Biochemist: A tryptophan on a strand stands out at this site on a UspA domain-containing protein, where most other residues belong to helices and loops.

The target is: MRQAYGEHTMNSEARILIGFDGTPTAEHAIREAARLLGARRALVVTVWEAGQAFSPLNLPISGLEGAPVTVDVRTGLEVDQAAYETARQLARAGARLAVEHGFDATGHAVADDVTVADTLVRLAAETGAAAVVVGAHRHGGLSKLLLGSTSSAVIERAGCPVVVIRGE

The starting minibinder is: PSEEAQELIEELLSLKKQIKDEKKELKEEKKGYEEELEEVDEDDEEYEEILEKIEELEMRIEWLRHWIKKVERKIKKLRAQ

Co-folded model of the target and the binder:
């Protein structure tokens, strides 16, 4: 059932923005944020990569020097549709988890700007978020850095408080 | 820029044009549904069906805008080499 557009903004309390990628670290971040911040309105955001199908945008230069690899625009839209649907389902799962733990939450899939961090910082500004919640885990790498590249960039650039929750 | 970079820039400019052409087609389709929507009662089931088609087109148009920005960034980087 779809709510009327005007009902979602009548409260004066700003929302908490929660980055969610479906990992155990991100799930843990939702649970801990609920425990620490209490019942709040939350926007659970899953960032997805638009345009992934186009080889000139995503391939290393050496791959482009070989055979041309192109995907027509219609095929690219189909790939984006699939990626969007996956991200949308993840965002909805994160929102359900948030609701189970006391948030008043909705989930949204958002196409990337340049990076996940750029996207989260922009959304925080646009929505007037009271805080951004991110999990601390090095995505895809080894490091003593408990702050992954996304978490570090959000901390540097967000105009609102950032809550960083370490994964298990 | 290298000769390889110049060739890639030309391919990216061609891709950008194709994306812009598709975006134009989607905008025309959306305009057609918006005109249709003006003729349908807000309480009619058809109203919501047409609105959903408009929203889907808006989403795809926005994705094409993202693609254009990504292509423009790549071209800028290649020209700076």

How do they meet?

Structural biologist: The structures are models, so every effect on binding is a prediction too. The binder's second helix lays Trp63 against that tryptophan, target Trp48, and Trp67 against target Phe54, Leu77 and Asp80, while Lys70 pairs with target Asp112. Its first helix adds lighter packing.

Biochemist: What do the binder substitutions Glu4Ala, Glu55Ala, Arg60Tyr and Leu64Phe do?

Structural biologist: This variant scores below the parent, meaning the best design so far. On the second helix, Tyr60 keeps arginine's hydrogen bond to target Gln81, and Phe64 reaches target Val73, which binder Trp67 loses. Neither alanine replaces a steady contact. The larger ring at 64 may merely redistribute packing.

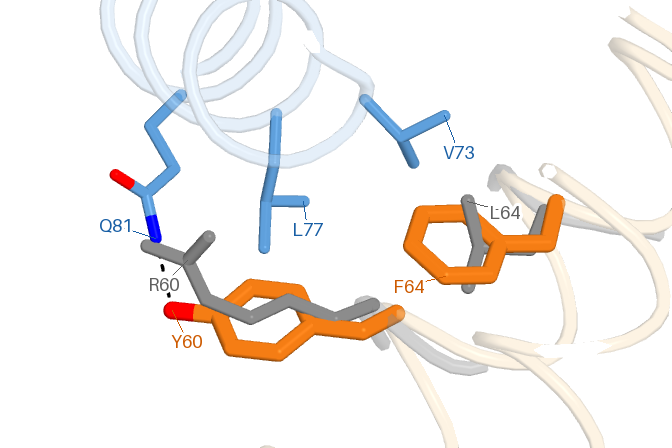
Arg60Tyr and Leu64Phe are shown with old side chains gray, new ones orange, and target Val73, Leu77 and Gln81 blue. Here and below, any dashes link polar atoms that lie close in one sampled model; a bond that most other predictions lack is treated as absent in the text.

Biochemist: And Glu22Met, Met59Trp, Val71Tyr and Lys74Tyr?

Structural biologist: They are strongly disfavored by the calculation, which cannot place the binder reliably. In the parent, Glu22, Met59 and Val71 rest against target Val73, Tyr84 and Leu57, respectively. The added aromatic bulk may not fit, but no single substitution can be blamed.

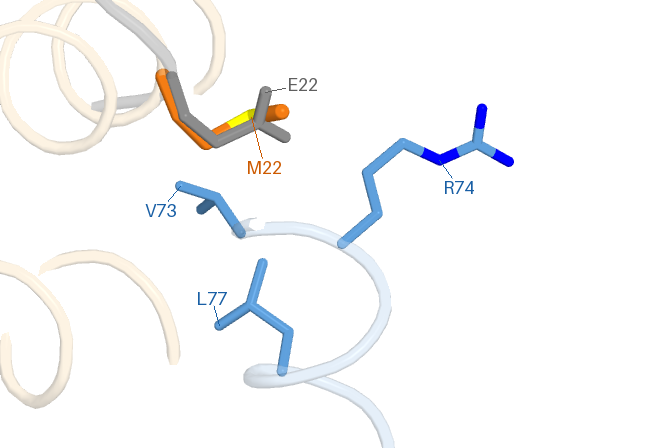
Glu22Met is laid onto the parent's pose beside target Val73, Arg74 and Leu77.

Biochemist: What about Glu22Asp with Arg73Met?

Structural biologist: That pair scores far below the parent. Asp22 still meets target Val73, but Met73 loses arginine's hydrogen bond to the target's Asp113 backbone and only grazes its Val114. Binder Arg60 also loses its bond to target Gln81. Methionine's side chain cannot donate a hydrogen bond, which may matter beside this acidic loop.

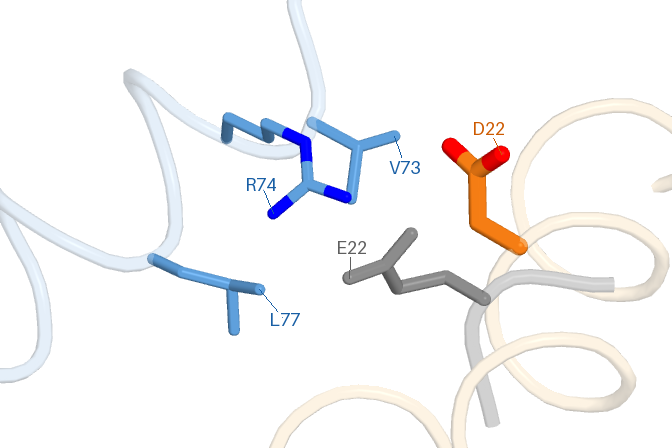
Glu22Asp appears with target Val73, Arg74 and Leu77.

Biochemist: How do Ile19Val and Leu64Ser fare?

Structural biologist: They score far below the parent. Val19, on the first helix, gains packing against target Val73, but Ser64 nearly loses target Leu77. A small polar side chain probably covers that hydrophobic spot poorly.

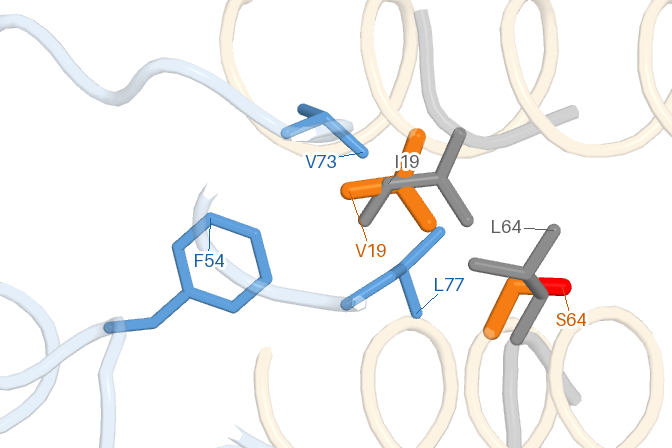
Leu64Ser and Ile19Val are drawn with target Phe54, Val73 and Leu77.

Biochemist: And Ile19Val with Trp67Tyr?

Structural biologist: This variant is favored by the calculation and becomes the parent. Tyr67 gives up target Val73 and Gly76 but keeps target Ala50, Gly51, Phe54 and Leu77, plus the hydrogen bond to Asp80. Position 19 only brushes target Val73 before and after. Binder Leu8 and Glu11 now meet target Pro56, and Leu12 meets target Leu57. Perhaps the smaller ring lets the first helix settle, though its effect is not isolated.

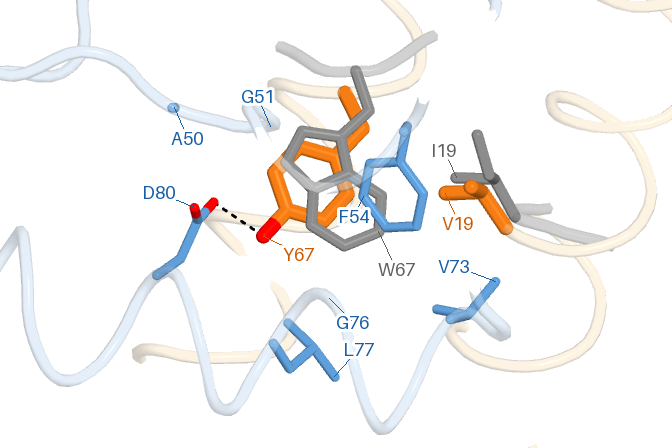
Trp67Tyr and Ile19Val appear among target Ala50, Phe54, Val73, Leu77 and Asp80.

Biochemist: What happens with Ala5Phe, Glu22Gly, Lys74Gln and Gln81Glu?

Structural biologist: The result scores far below the new parent. Binder Lys74 donates hydrogen bonds to the backbone of target Pro56, Leu57 and Leu59, and the shorter glutamine makes none of them. Gly22 loses a salt bridge to target Arg74 and may loosen its helix. Neither Phe5 nor Glu81 holds target Ile61. Several losses probably add up.

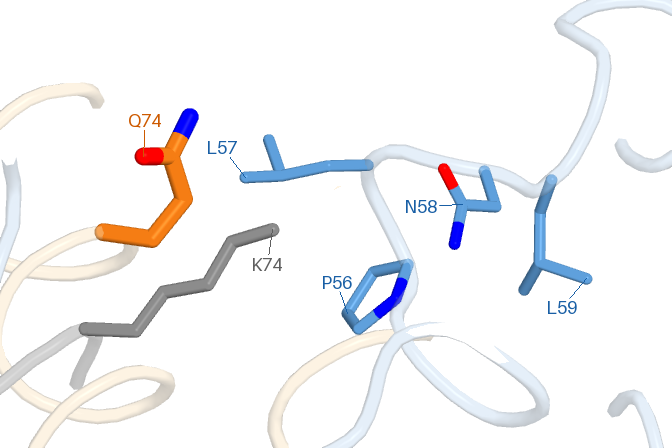
Lys74Gln is shown beside target Pro56, Leu57, Asn58 and Leu59.

Biochemist: How about Gln18Ile, Lys70Trp, Lys74Tyr and Leu78Gly?

Structural biologist: The set is heavily disfavored by the calculation, and no dependable pose emerges. It removes Lys70, which bonds to the target's Ala50 backbone and Asp112, along with Lys74 and the leucine covering target Ile61. Rigid rings are plausibly poor replacements for flexible, charged donors.

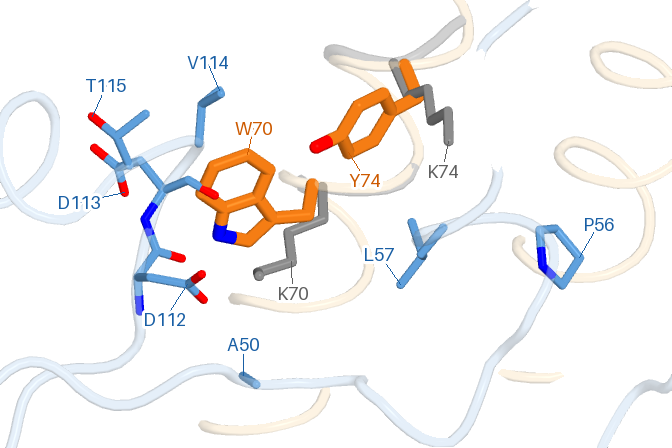
Lys70Trp and Lys74Tyr are overlaid on the parent's pose near target Ala50, Pro56, Leu57 and Asp112.

Biochemist: And Arg60Trp with Lys77Glu?

Structural biologist: Together they score below the parent. Trp60 trades a salt bridge with target Glu78 for packing against target Arg74 and a hydrogen bond to target Gln81. Binder position 77 has no lasting contact either way. On the first helix, Leu8 and Glu11 leave target Pro56, and Leu15 shifts there from target Phe54, which may be the cost.

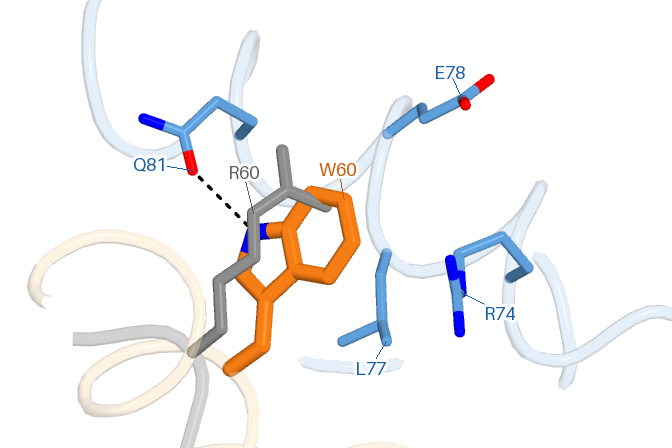
Arg60Trp appears with target Arg74, Leu77, Glu78 and Gln81.

Biochemist: What about Glu4Ala, Ala5Val, Arg60Trp and His66Ile?

Structural biologist: This combination scores above the parent and is carried forward. Trp60 makes the same trade, while Val5 rests against target Ile61, which alanine only skims. Ala4 remains marginal, and Ile66 loses histidine's bond to the target's Asp112 backbone. Since Arg60Trp accompanies both outcomes, its companions seem to decide, perhaps through valine's added hydrophobic contact.

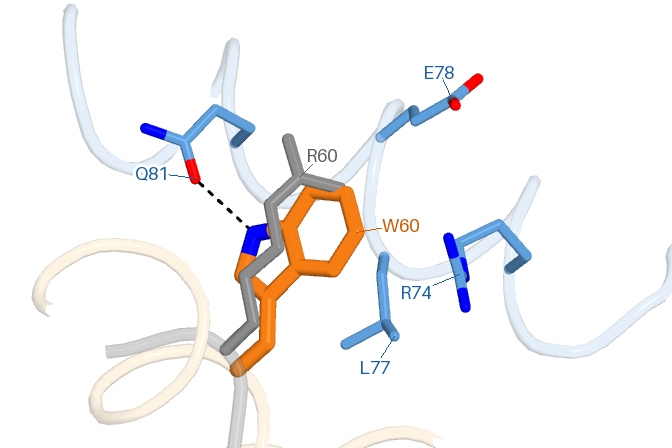
Arg60Trp is drawn in this variant beside target Arg74, Leu77, Glu78 and Gln81.

Biochemist: What do Leu8Ala and Glu11Leu do?

Structural biologist: They are disfavored by the calculation. Both positions move from target Pro56 to target Leu64, while binder Leu15 loses target Phe54 and Val19 loses target Val73. The first helix appears to slip, and its new contacts apparently do not compensate.

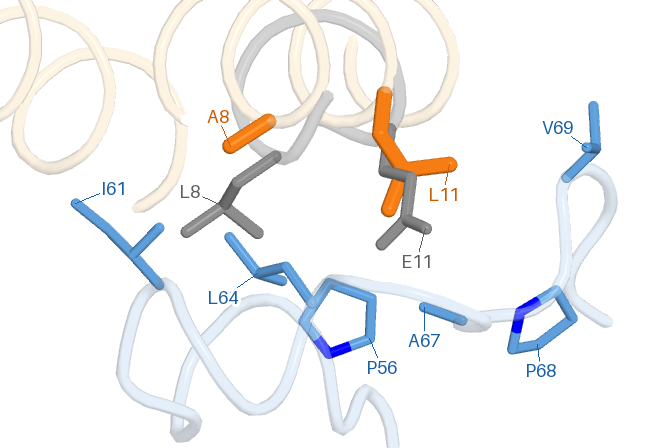
Glu11Leu and Leu8Ala are shown near target Pro56, Ile61, Leu64 and Pro68.

Biochemist: And Leu12Asp with Ile66Thr?

Structural biologist: That variant scores far below the parent. Asp12 abandons leucine's contact with target Pro56, and binder Leu8, Leu15 and Val19 lose their usual partners. Position 66 is peripheral before and after, so a charge facing a nonpolar patch is the likelier cause.

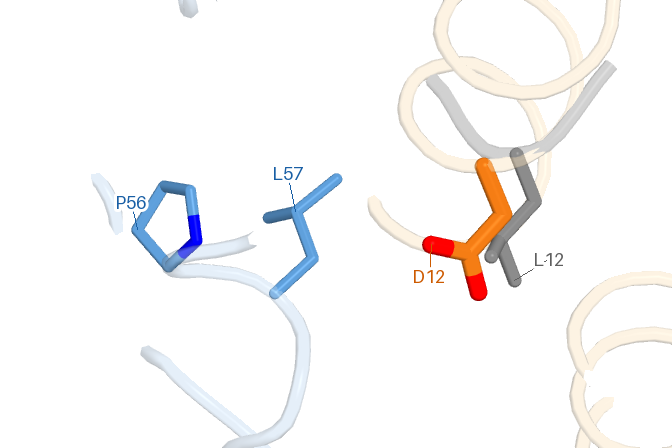
Leu12Asp appears beside target Pro56 and Leu57.

Biochemist: How do Glu7Met and Leu12Arg compare?

Structural biologist: They are strongly disfavored by the calculation. Position 7 stays off the interface, and Arg12 only grazes target Pro56 and Leu59. The same first-helix packing disappears, suggesting that neither charge suits position 12.

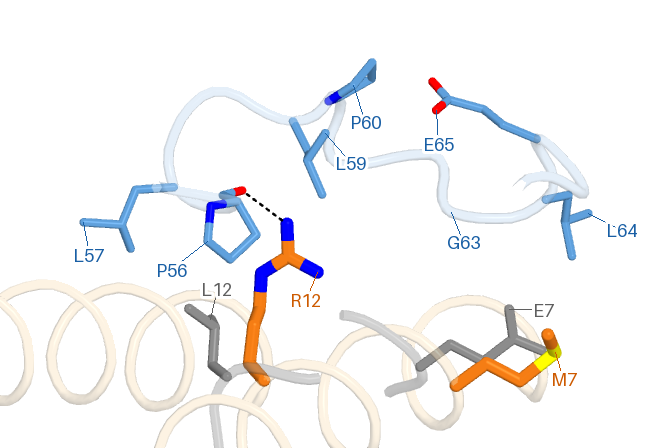
Leu12Arg and Glu7Met are drawn near target Pro56, Leu57, Leu59 and Leu64.

Biochemist: What about Glu7Ala, Leu12Phe, Glu22Ala and Ile66Leu?

Structural biologist: These score far below the parent. Phe12 reaches target Pro56 and Leu57, yet binder Leu8, Leu15 and Val19 again lose their partners, so the ring may be too bulky. Ala22 also forfeits the salt bridge to target Arg74, which clouds the attribution. Positions 7 and 66 make little or no contact.

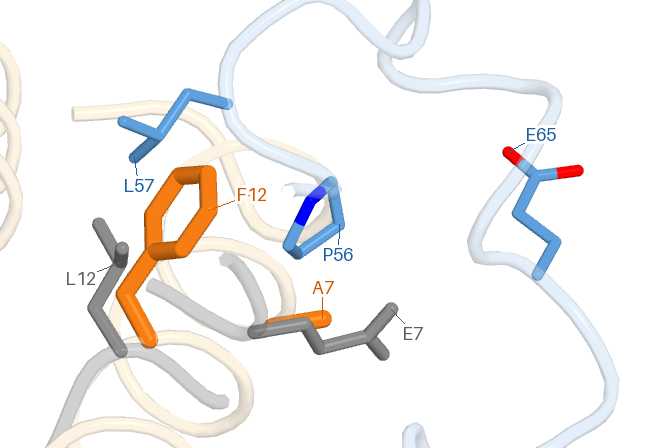
Leu12Phe and Glu7Ala appear with target Pro56, Leu57 and Glu65.

Biochemist: And Leu8His, Ser14Glu, Glu22Met and Lys69Arg?

Structural biologist: The variant is favored by the calculation and replaces the parent. His8 keeps the packing against target Pro56 and adds a hydrogen bond to its backbone. Met22 gives up the salt bridge but lies along target Val73 and Arg74. Arg69 pairs with target Asp113, where lysine has no stable partner, and position 14 stays out of contact. The new polar links may outweigh the losses, which include binder Lys74's bond to target Pro56, but none is isolated.

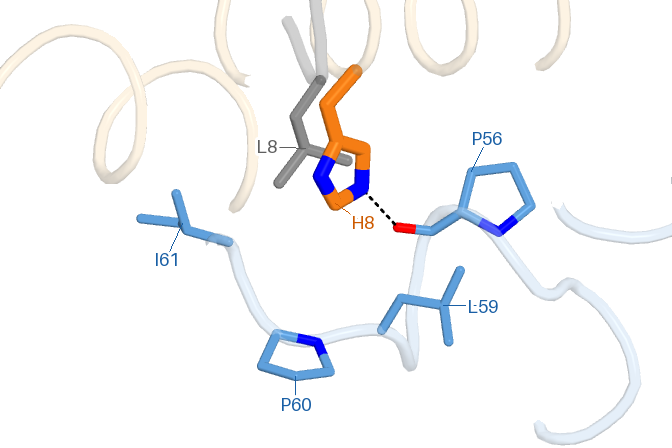
Leu8His is shown with target Pro56, Leu59, Pro60 and Ile61.

Biochemist: How do Gln18Tyr and Arg69Lys fare?

Structural biologist: They score far below the parent. Tyr18 sits more fully against target Val73, but Lys69 loses target Asp113, and binder His8 and Glu11 come off target Pro56. Either losing arginine's reach or wedging a ring under the first helix could be responsible.

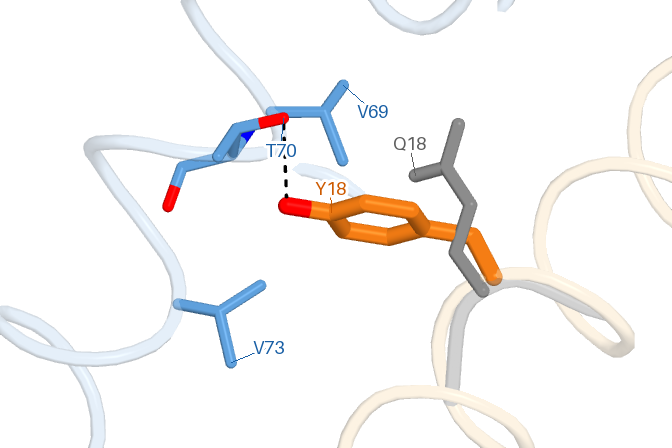
Gln18Tyr appears near target Val69, Thr70 and Val73, with the old binder laid onto the new pose.

Biochemist: What about Val5Ala, Leu12Thr, Glu56Tyr and Tyr67Met?

Structural biologist: This set is sharply disfavored by the calculation. Met67 retains some hydrophobic contacts but loses target Leu77 and the hydrogen bond to target Asp80. Thr12 hardly reaches target Pro56, and position 5 still just brushes target Ile61. Tyr56 gains a bond to target Gln81 as binder Trp60 loses its own. The losses at 67 and 12 seem the likeliest causes.

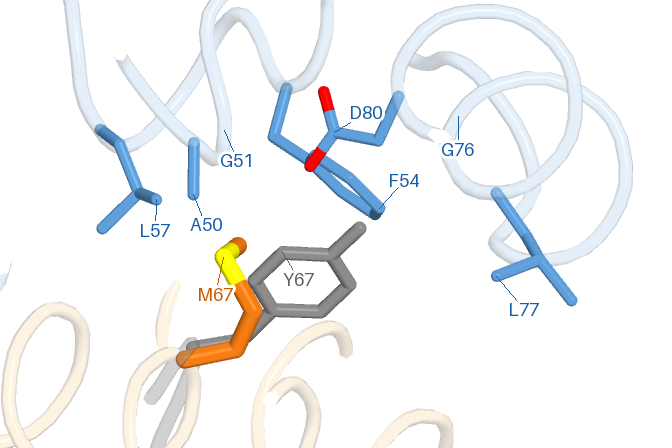
Tyr67Met is drawn among target Ala50, Gly51, Phe54, Leu57, Leu77 and Asp80.

Biochemist: Which design comes out best overall?

Structural biologist: The one carrying Glu4Ala, Ala5Val, Leu8His, Ser14Glu, Ile19Val, Glu22Met, Arg60Trp, His66Ile, Trp67Tyr and Lys69Arg. It scores far above the start, and its interface is predicted with confidence.

Its sequence is: PSEAVQEHIEELLELKKQVKDMKKELKEEKKGYEEELEEVDEDDEEYEEILEKIEELEMWIEWLRIYIRKVERKIKKLRAQ

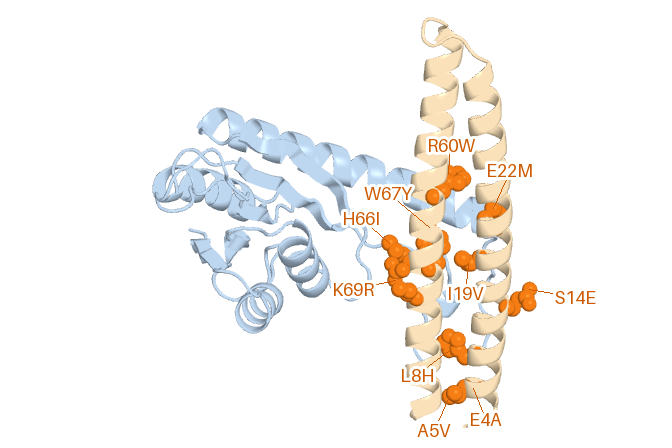
The whole complex shows the target in pale blue and the binder in pale orange, with side chains that differ from the start as orange spheres.

Biochemist: So what does this target want from a binder?

Structural biologist: The predictions favor an aromatic and hydrophobic center on the second helix: Trp63 against target Trp48 and Tyr84, Trp60 and Leu64 over target Leu77, and a ring at 67 that can hydrogen bond to target Asp80. Around it they favor long, positive side chains, with Arg69, Lys70 and Arg73 facing the target's acidic Asp112 and Asp113, and Lys74 donating to the target backbone at Leu59.

On the first helix, they favor His8 and Leu12 at target Pro56, Leu15 at target Phe54, and Val19 and Met22 at target Val73. Variants are disfavored when they make position 12 charged, smaller or aromatic, shorten 22, put serine at 64 or methionine at 67, or replace those basic residues. Because the substitutions always come in groups, each of these preferences remains an inference.